Designing a minibinder against a peroxiredoxin

The target was a thioredoxin-dependent peroxiredoxin from Chloroflexota.

Target sequence: MLKINSLAPDFTATLSSGEQFTLSENKGTNIILYFYPRAFTYGCTIETKSFGDAYEEIKSLNGIVVGISADEVGTLDQFATSCYSPFELASDSTGEIRKLYDVQRKFNLGTSRVTYVIDTNGVIQNVIHNEVLMNIHVTASVKALRELDTGTIKA

Starting binder: SEIEEIYRFALKQIEYEAKEILNDLRNGLAKGKVSSEEAKEYLKDIKKEMREQFREVIEEMLENQ

Predicted complex (target, then binder):
């Protein structure tokens, strides 16, 4: 996993809407980037809906959410719709972004469940790895945004 | 109780995540992406990881009592 206080590597991915997302073009906004193994699974559905439930608070803290998996764009569009997701999902169909963020499982067996909180300057301020409890990704991310907002963590 | 419900919910998440990981491993073996030795190593690592993360869940639940 990448280290806290390092620059988040830049990337471009196609979103569930068909639009392009480039990380470096989103400086000035906090970004919760959560990696998950596969759309339409039990844990990933819980995680996506849980971020959806927190999304109004995340927005109030100058944040956006981007979920990312190796699923194709069309699958992600269907998944986002089924979850009533208020945010978009990015496709890492080549697996290059998960390598860049050091969240590829051993032997290329998929994507680890890791969340990065990236501040307005593109700096990683928190990293959450948990394959078991989906809520910790959301609560720890929101806590990090609150700390950035109060100046407890300096951007 | 509320704690028992949270505990059972965490166990259910572990069960589903373990099934997905095992399915990915089974497919990797079938496609020649992993050897039998690599599969044993992967299973050992995953079991350790999920056990540690489950312990963290239980500790967090007890702290919120």
């Amino acid at each position: 996993m990448l280290k806290i206080n390092s620059l988040a590597p830049d990337f471009t991915a196609t979103l569930s809407s068909g639009e392009q997302f480039t990380l470096s073009e989103n400086k000035g906004t906090n970004i919760i980037l959560y990696f998950y193994p596969r759309a339409f699974t039990y844990g990933c559905t819980i995680e996506t809906k849980s971020f959806g439930d927190a999304y109004e608070e995340i927005k109030s803290l100058n944040g956006i959410v981007v979920g990312i998996s190796a699923d194709e764009v069309g699958t992600l569009d269907q998944f986002a719709t089924s979850c009533y997701s208020p945010f978009e999902l990015a496709s890492d169909s080549t697996g290059e972004i998960r390598k860049l963020y050091d969240v590829q499982r051993k032997f290329n067996l998929g994507t680890s469940r890791v969340t990065y909180v990236i501040d307005t300057n593109g700096v990683i301020q928190n990293v959450i790895h948990n394959e078991v409890l989906m809520n910790i990704h959301v609560t720890a991310s929101v806590k990090a945004l609150r700390e950035l907002d109060t100046g407890t963590i300096k951007a | 109780s509320e704690i028992e419900e949270i505990y059972r919910f965490a166990l259910k998440q572990i069960e589903y995540e373990a099934k997905e990981i095992l399915n990915d491993l089974r497919n990797g073996l079938a496609k020649g992406k992993v050897s039998s030795e690599e599969a044993k190593e992967y299973l050992k690592d995953i079991k350790k990881e999920m056990r540690e993360q489950f312990r963290e869940v239980i500790e967090e639940m007890l702290e919120n009592q």

All structures and changes in binding described here were computed, and none was measured.

Edited by V34Y+Y42P+D45G, the binder was predicted to bind far less strongly than its parent, the starting design. Binder Val34 and Tyr42 had rested against target Phe107 and Leu109, and binder Asp45 had formed a salt bridge with target Lys106. The variant had no reliable pose. Proline and glycine both tend to destabilize helices, so placing them close together in the second helix may have damaged the fold as well as removing contacts.

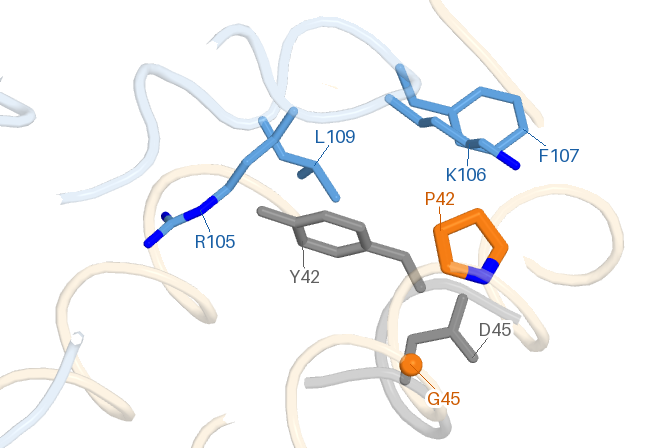
Y42P and D45G are shown near target Lys106, Phe107 and Leu109, with old side chains in gray, new ones in orange and target residues in blue. Dashes in these pictures mark polar contacts in a single prediction; only those that persist from model to model count as bonds in the text.

When Y16H+I21F+E38Q was modelled, it came out ahead and became the parent. Binder His16 kept the contact with target Tyr42, and binder Gln38 the one with target Phe107. The larger Phe21 still lay against target Arg105 but also reached Glu131. Nearby, binder Asp24 gained a salt bridge to Arg105, although binder Glu41 lost its bridge to target Lys106. Fuller packing around the arginine may have helped, but no swap was tested alone.

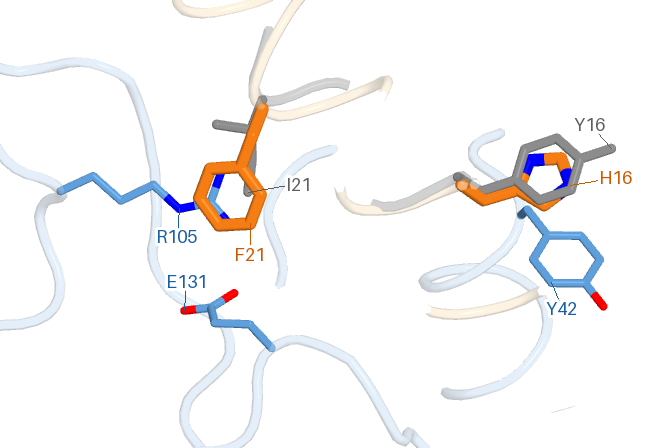
I21F and Y16H are shown with target Tyr42, Arg105 and Glu131.

With H16Y+E17G in place, the binder was predicted to underperform the parent by a wide margin. The restored Tyr16 met target Tyr42 just as histidine had. Binder Glu17, however, had paired with target Arg113 and leaned on Val132 and Met134, whereas glycine only grazed the surface. Binder Glu20 took up Arg113 but gave up target Arg38. The missing glutamate seemed the likelier cause.

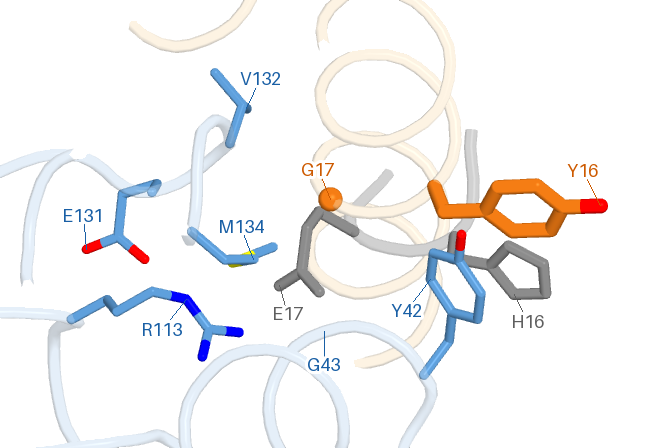
E17G and H16Y are shown with target Tyr42, Arg113, Val132 and Met134.

The swaps Q13L+L25R+Y42F greatly weakened predicted binding. Binder Gln13 had touched target Ile46 and hydrogen-bonded to the backbone of Met134; leucine cannot make that bond and found no stable contact. Binder Arg25 bonded to the backbone of target Leu109, while binder Phe42 kept Leu109 and exchanged Lys106 and Phe107 for Arg105. The pose shifted, and binder Phe9, Lys12 and Ile14 lost contacts, suggesting that the new bond had not made up for a loosened first helix.

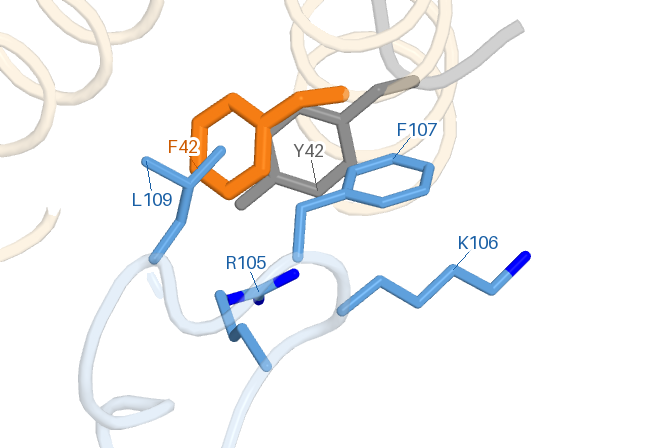
Y42F is shown with target Arg105, Lys106, Phe107 and Leu109.

K33E+Y42F+M50Q came out far behind the parent in the prediction. Binder Lys33 had only brushed target Phe107 and Asn108, binder Tyr42 had lain on the same loop, and binder Met50 had covered target Val132. No dependable pose emerged to explain the result, though a polar glutamine was plausibly a poor partner for the valine.

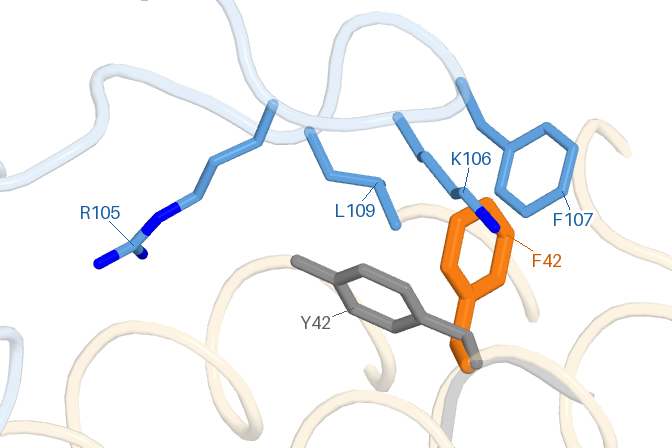
Y42F is shown near target Lys106, Phe107 and Leu109, with the variant laid onto the parent's pose.

Carrying E17N+Y42N+M50V, the binder was expected to fall well short of the parent, and it could not be placed with confidence. At binder position 17, asparagine lacked the charge to pair with target Arg113. At 42 it offered no ring for target Phe107 and Leu109, and at 50 valine had less reach toward target Val132. Any of these losses could have mattered.

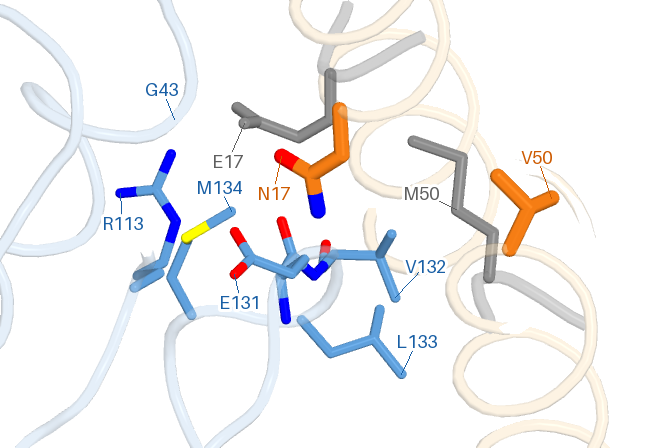
E17N and M50V are shown near target Arg113, Val132 and Met134, with the variant superimposed on the parent's pose.

Edited by E17G+G28A, the binder was predicted to bind much less strongly. Binder Ala28 skimmed target Leu109 as glycine had, while Gly17 held none of the glutamate's contacts with target Arg113, Val132 and Met134. Despite new contacts elsewhere on the first helix, binder Glu20 and Asp24 lost their bridges to target Arg38 and Arg105, respectively. This suggested that Glu17 also helped position its neighbors.

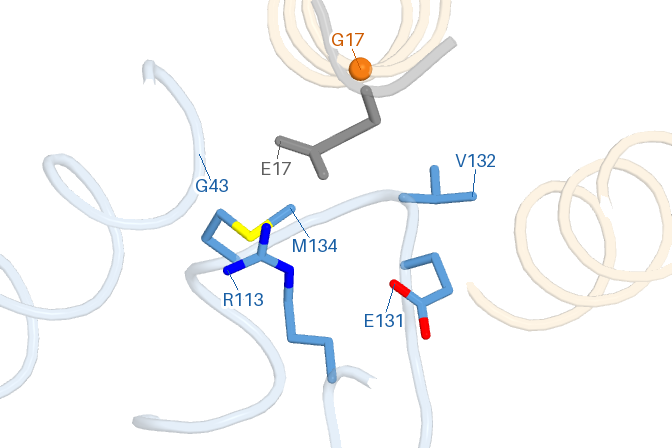
E17G is shown with target Arg113, Val132 and Met134.

When K12Y+E41A was modelled, it finished behind the parent. Binder Tyr12 lay against target Tyr42, as lysine had, and Ala41 gave up only a faint contact with target Lys106. These small changes did not readily explain the decline. The loss of the hydrogen bond from binder Gln13 to the backbone of target Met134 may have contributed.

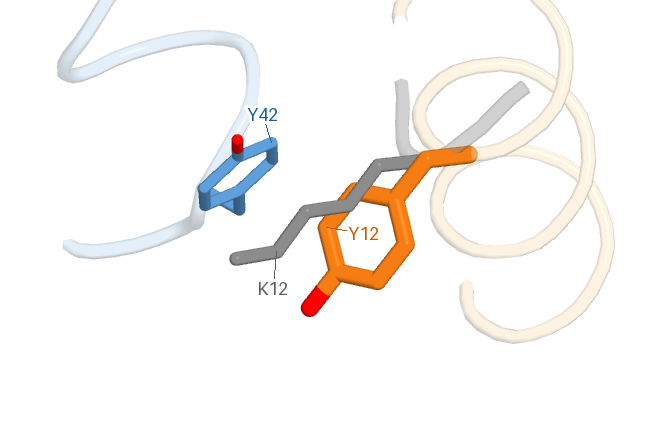
K12Y is shown beside target Tyr42.

With E17W+M50F in place, the binder was predicted to underperform the parent badly. Binder Trp17 touched target Glu131 instead of pairing with Arg113, and binder Phe50 did not keep methionine's hold on target Val132. Binder Gln13 also lost its contacts with target Ile46 and the Met134 backbone. The bulky rings apparently fitted less well than the flexible side chains they replaced.

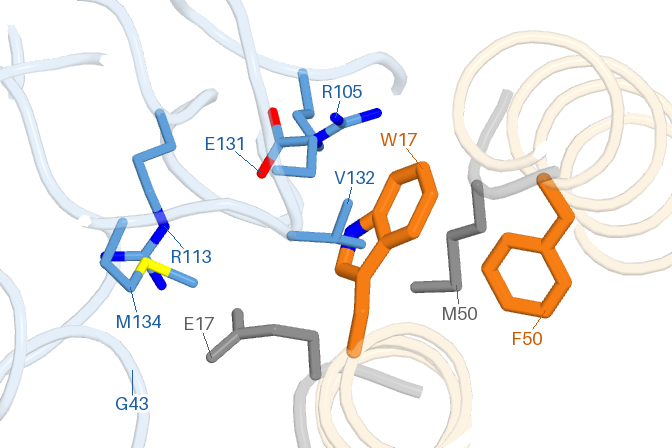
E17W and M50F are shown with target Arg113, Glu131, Val132 and Met134.

The swaps K12E+I14F strengthened predicted binding, and both were carried forward. Binder Glu12 kept the packing against target Tyr42 and added a hydrogen bond, which suited a carboxylate beside a tyrosine hydroxyl. Phe14 presented a broader nonpolar face to target Val132. On the second helix, binder Phe54 gained target Val132 and Leu133, and binder Gln53 bonded to the backbone of target His129, while binder Glu49 lost its bond to that residue. Either swap, or both, could have supplied the benefit.

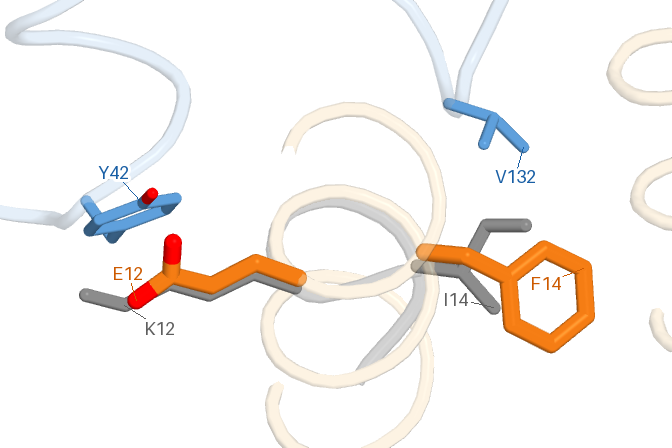
K12E and I14F are shown with target Tyr42 and Val132.

E12R+K33Q+Y42K came out far behind the new parent in the calculation, with no trustworthy pose. In the parent, binder Glu12 had bonded to target Tyr42, binder Lys33 to the backbone of target Asn108, and binder Tyr42 had covered target Lys106, Phe107 and Leu109. Putting lysine in place of that ring probably cost packing and brought a positive charge toward an already basic loop.

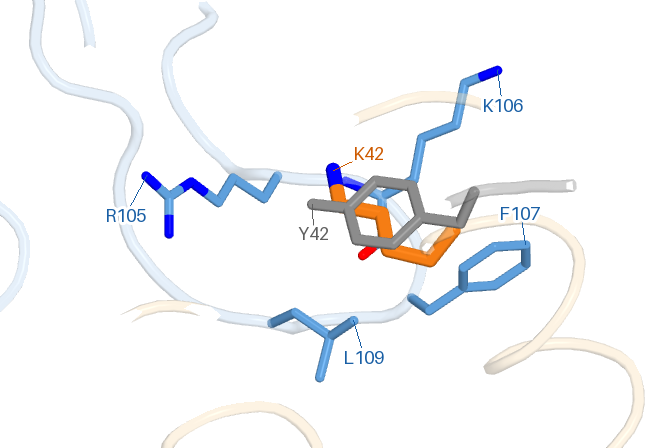
Y42K is shown with target Arg105, Lys106, Phe107 and Leu109.

Carrying E17S+D24F+V34L, the binder was expected to do much worse than the parent, and its placement was uncertain. Binder Glu17 had engaged target Arg113 and the backbone of Gly43, and binder Asp24 had bridged target Arg38 and Arg105. Neither serine nor phenylalanine could replace those salt bridges, which seemed more serious than the conservative change at binder position 34, beside target Phe107.

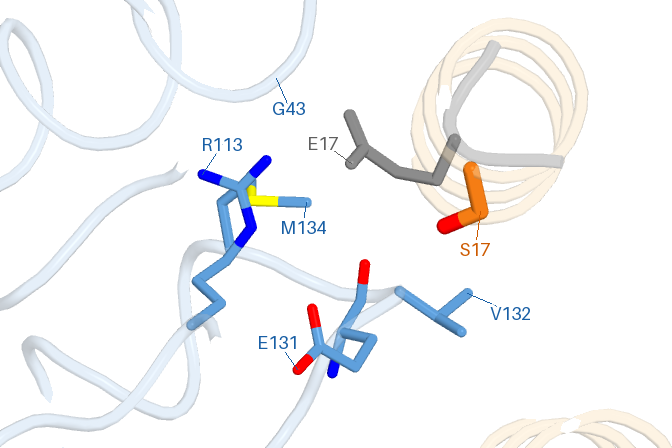
E17S is shown near target Gly43, Arg113 and Met134, with the variant laid onto the parent's pose.

Edited by V34I+Y42F+V57G, the binder was predicted to bind more strongly, and this variant became the parent. The longer binder Ile34 touched target Leu109 as well as Phe107. Binder Phe42 kept both and traded target Lys106 for Arg105, while Gly57 surrendered most of valine's contact with target Leu133. Better nonpolar coverage of the loop may have outweighed that loss. Y42F had also appeared in two much poorer variants, so its value could not be judged apart from its companions.

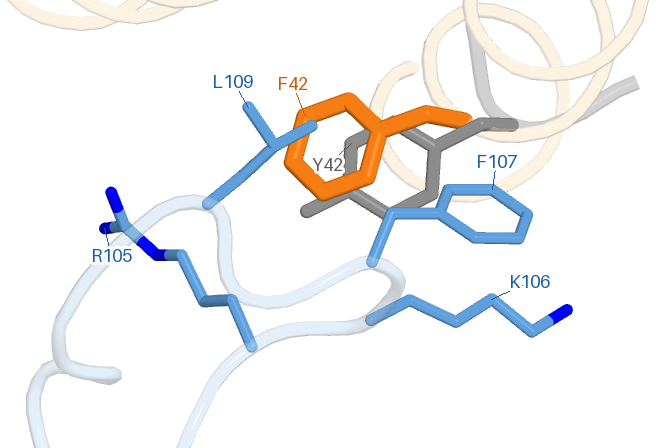
Y42F is shown against target Arg105, Lys106, Phe107 and Leu109.

When E17T+S36K+M50A was modelled, it trailed the parent. Binder position 36 had no lasting target contact before or after. Binder Thr17 touched target Val132 but lost the glutamate's links to Gly43, Arg113 and Met134, and binder Ala50 scarcely reached Val132. The bridge from binder Glu20 to target Arg38 also disappeared. Shortening the two interface side chains was the probable cost.

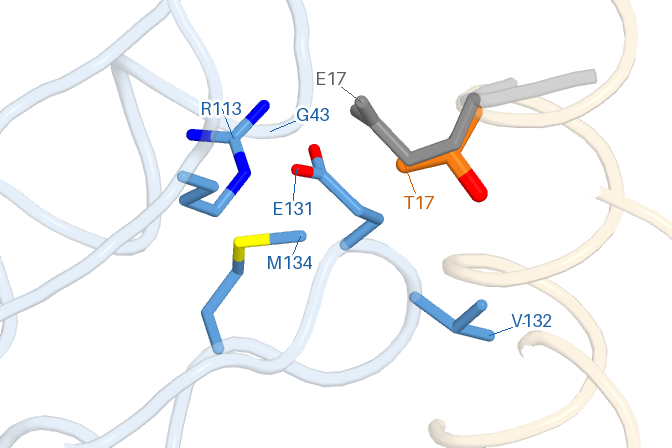
E17T is shown with target Gly43, Arg113, Val132 and Met134.

With K33L+F42Y+Q53E in place, the binder was predicted to underperform the parent severely, and it docked differently. Binder Tyr42 now lay among target Tyr42, Ile46 and Met134, away from the Phe107 loop. Binder Leu33 moved from target Asn108 to Leu133, and binder Glu53 from target His129, Asn130 and Glu131 to Leu109 and Gly110. Earlier parents had tolerated the tyrosine, so the lost hydrogen bonds from Lys33 and Gln53 to the target backbone were the stronger suspects.

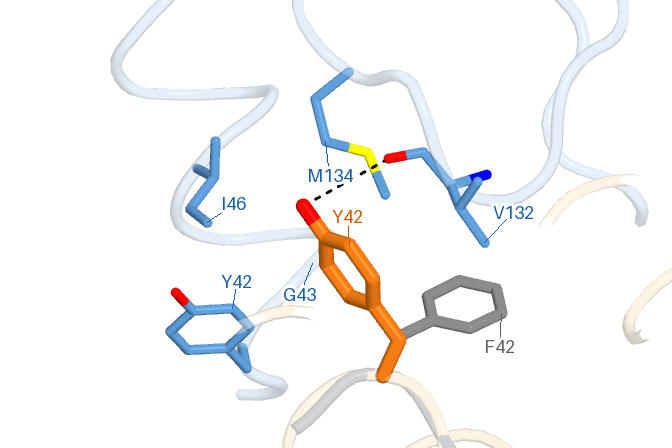
F42Y is shown with target Tyr42, Ile46 and Met134, with the old binder laid onto the new pose.

The swaps E20K+E41R+D45P sharply reduced predicted binding and left no credible pose. Binder Glu20 had paired with target Arg38, and binder Glu41 and Asp45 with target Lys106. The charge reversals probably turned attraction into repulsion, while proline removed an acid and may have distorted the second helix.

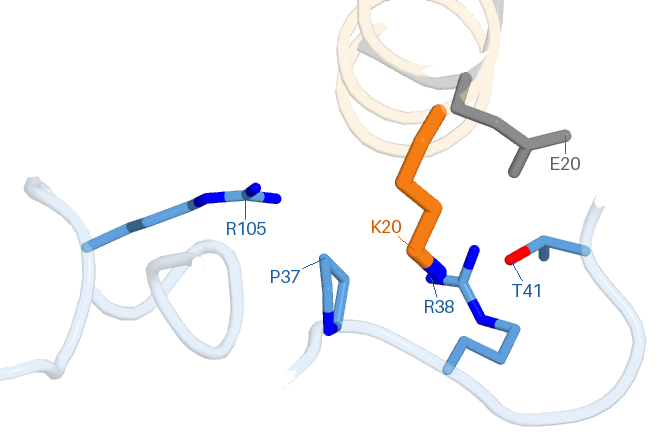
E20K is shown near target Arg38 and Thr41, with the variant superimposed on the parent's pose.

F14Y+L25W+Q38M came out far behind the parent in the prediction. Binder Tyr14 still met target Val132, and Met38 still met target Phe107. Binder Trp25 lost leucine's slight touch on target Leu109, and binder Phe42 slipped off target Arg105. Such modest contact changes did not account for so large a decline.

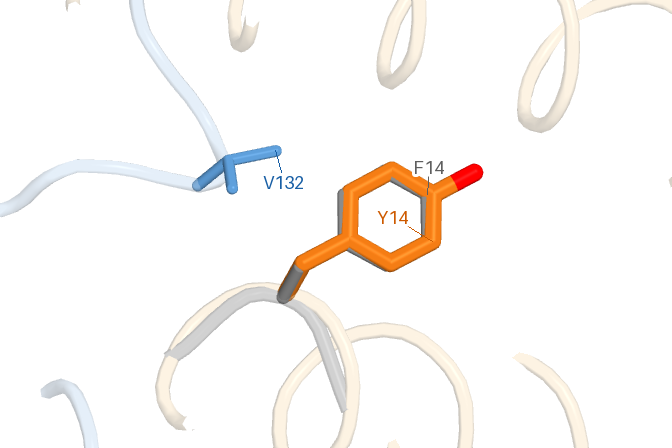
F14Y is shown beside target Val132.

Carrying F14N+F42M+F54Y, the binder was expected to underperform the parent. Binder Asn14 remained on target Val132, but as a small polar group against a nonpolar one. Binder Met42 kept target Phe107 and Leu109 but lost Arg105, while Tyr54 added target Val132 to its contact with Leu133. Losing the rings at 14 and 42 may have outweighed the contacts gained.

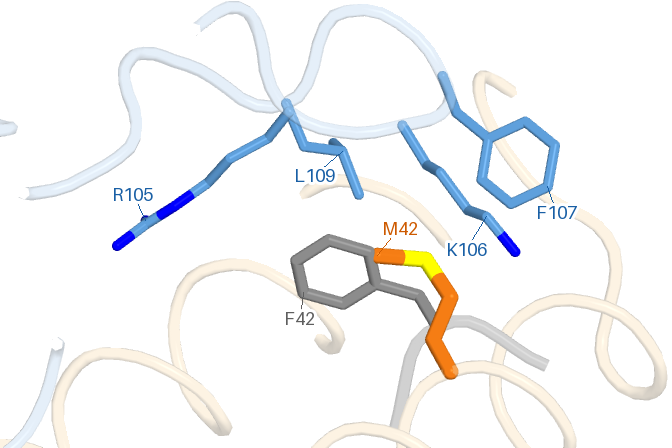
F42M is shown with target Arg105, Lys106, Phe107 and Leu109.

The best design overall combined Y16H+I21F+E38Q, K12E+I14F and V34I+Y42F+V57G. It was predicted to bind far better than the starting binder, with a confidently modelled interface.

Final binder: SEIEEIYRFALEQFEHEAKEFLNDLRNGLAKGKISSEQAKEFLKDIKKEMREQFREGIEEMLENQ

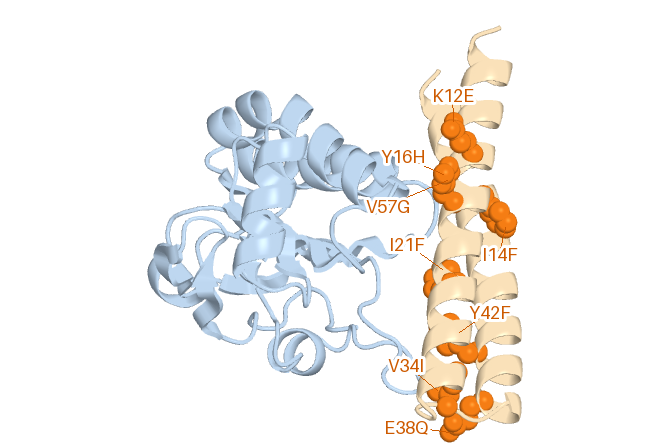
The final complex is shown with the target in pale blue, the binder in pale orange and the side chains changed from the start as orange spheres.

The predictions favored a binder that met the target's basic residues with acids: Glu17 for target Arg113, Glu20 for Arg38, Asp24 for Arg38 and Arg105, and Glu41 and Asp45 for Lys106. Binder Glu17 had the most support, since every variant replacing it fell behind, although each carried other swaps too.

They also favored nonpolar cover for two patches. Binder Phe14, Met50 and Phe54 covered target Val132 and Leu133, while binder Ile34 and an aromatic ring at 42 covered target Phe107 and Leu109, with binder Phe21 nearby on target Arg105. Hydrogen bonds completed the fit, from binder Glu12 to target Tyr42, and from binder Gln13, Lys33 and Gln53 to the target backbone at Met134, Asn108, and His129 and Glu131, respectively.

The changes to avoid, on these predictions, were removing or reversing the paired acids, replacing the residues that bonded to the target backbone, putting small or polar side chains at binder positions 14, 42 and 50, forcing large rings into 17 and 50, and introducing proline into the second helix.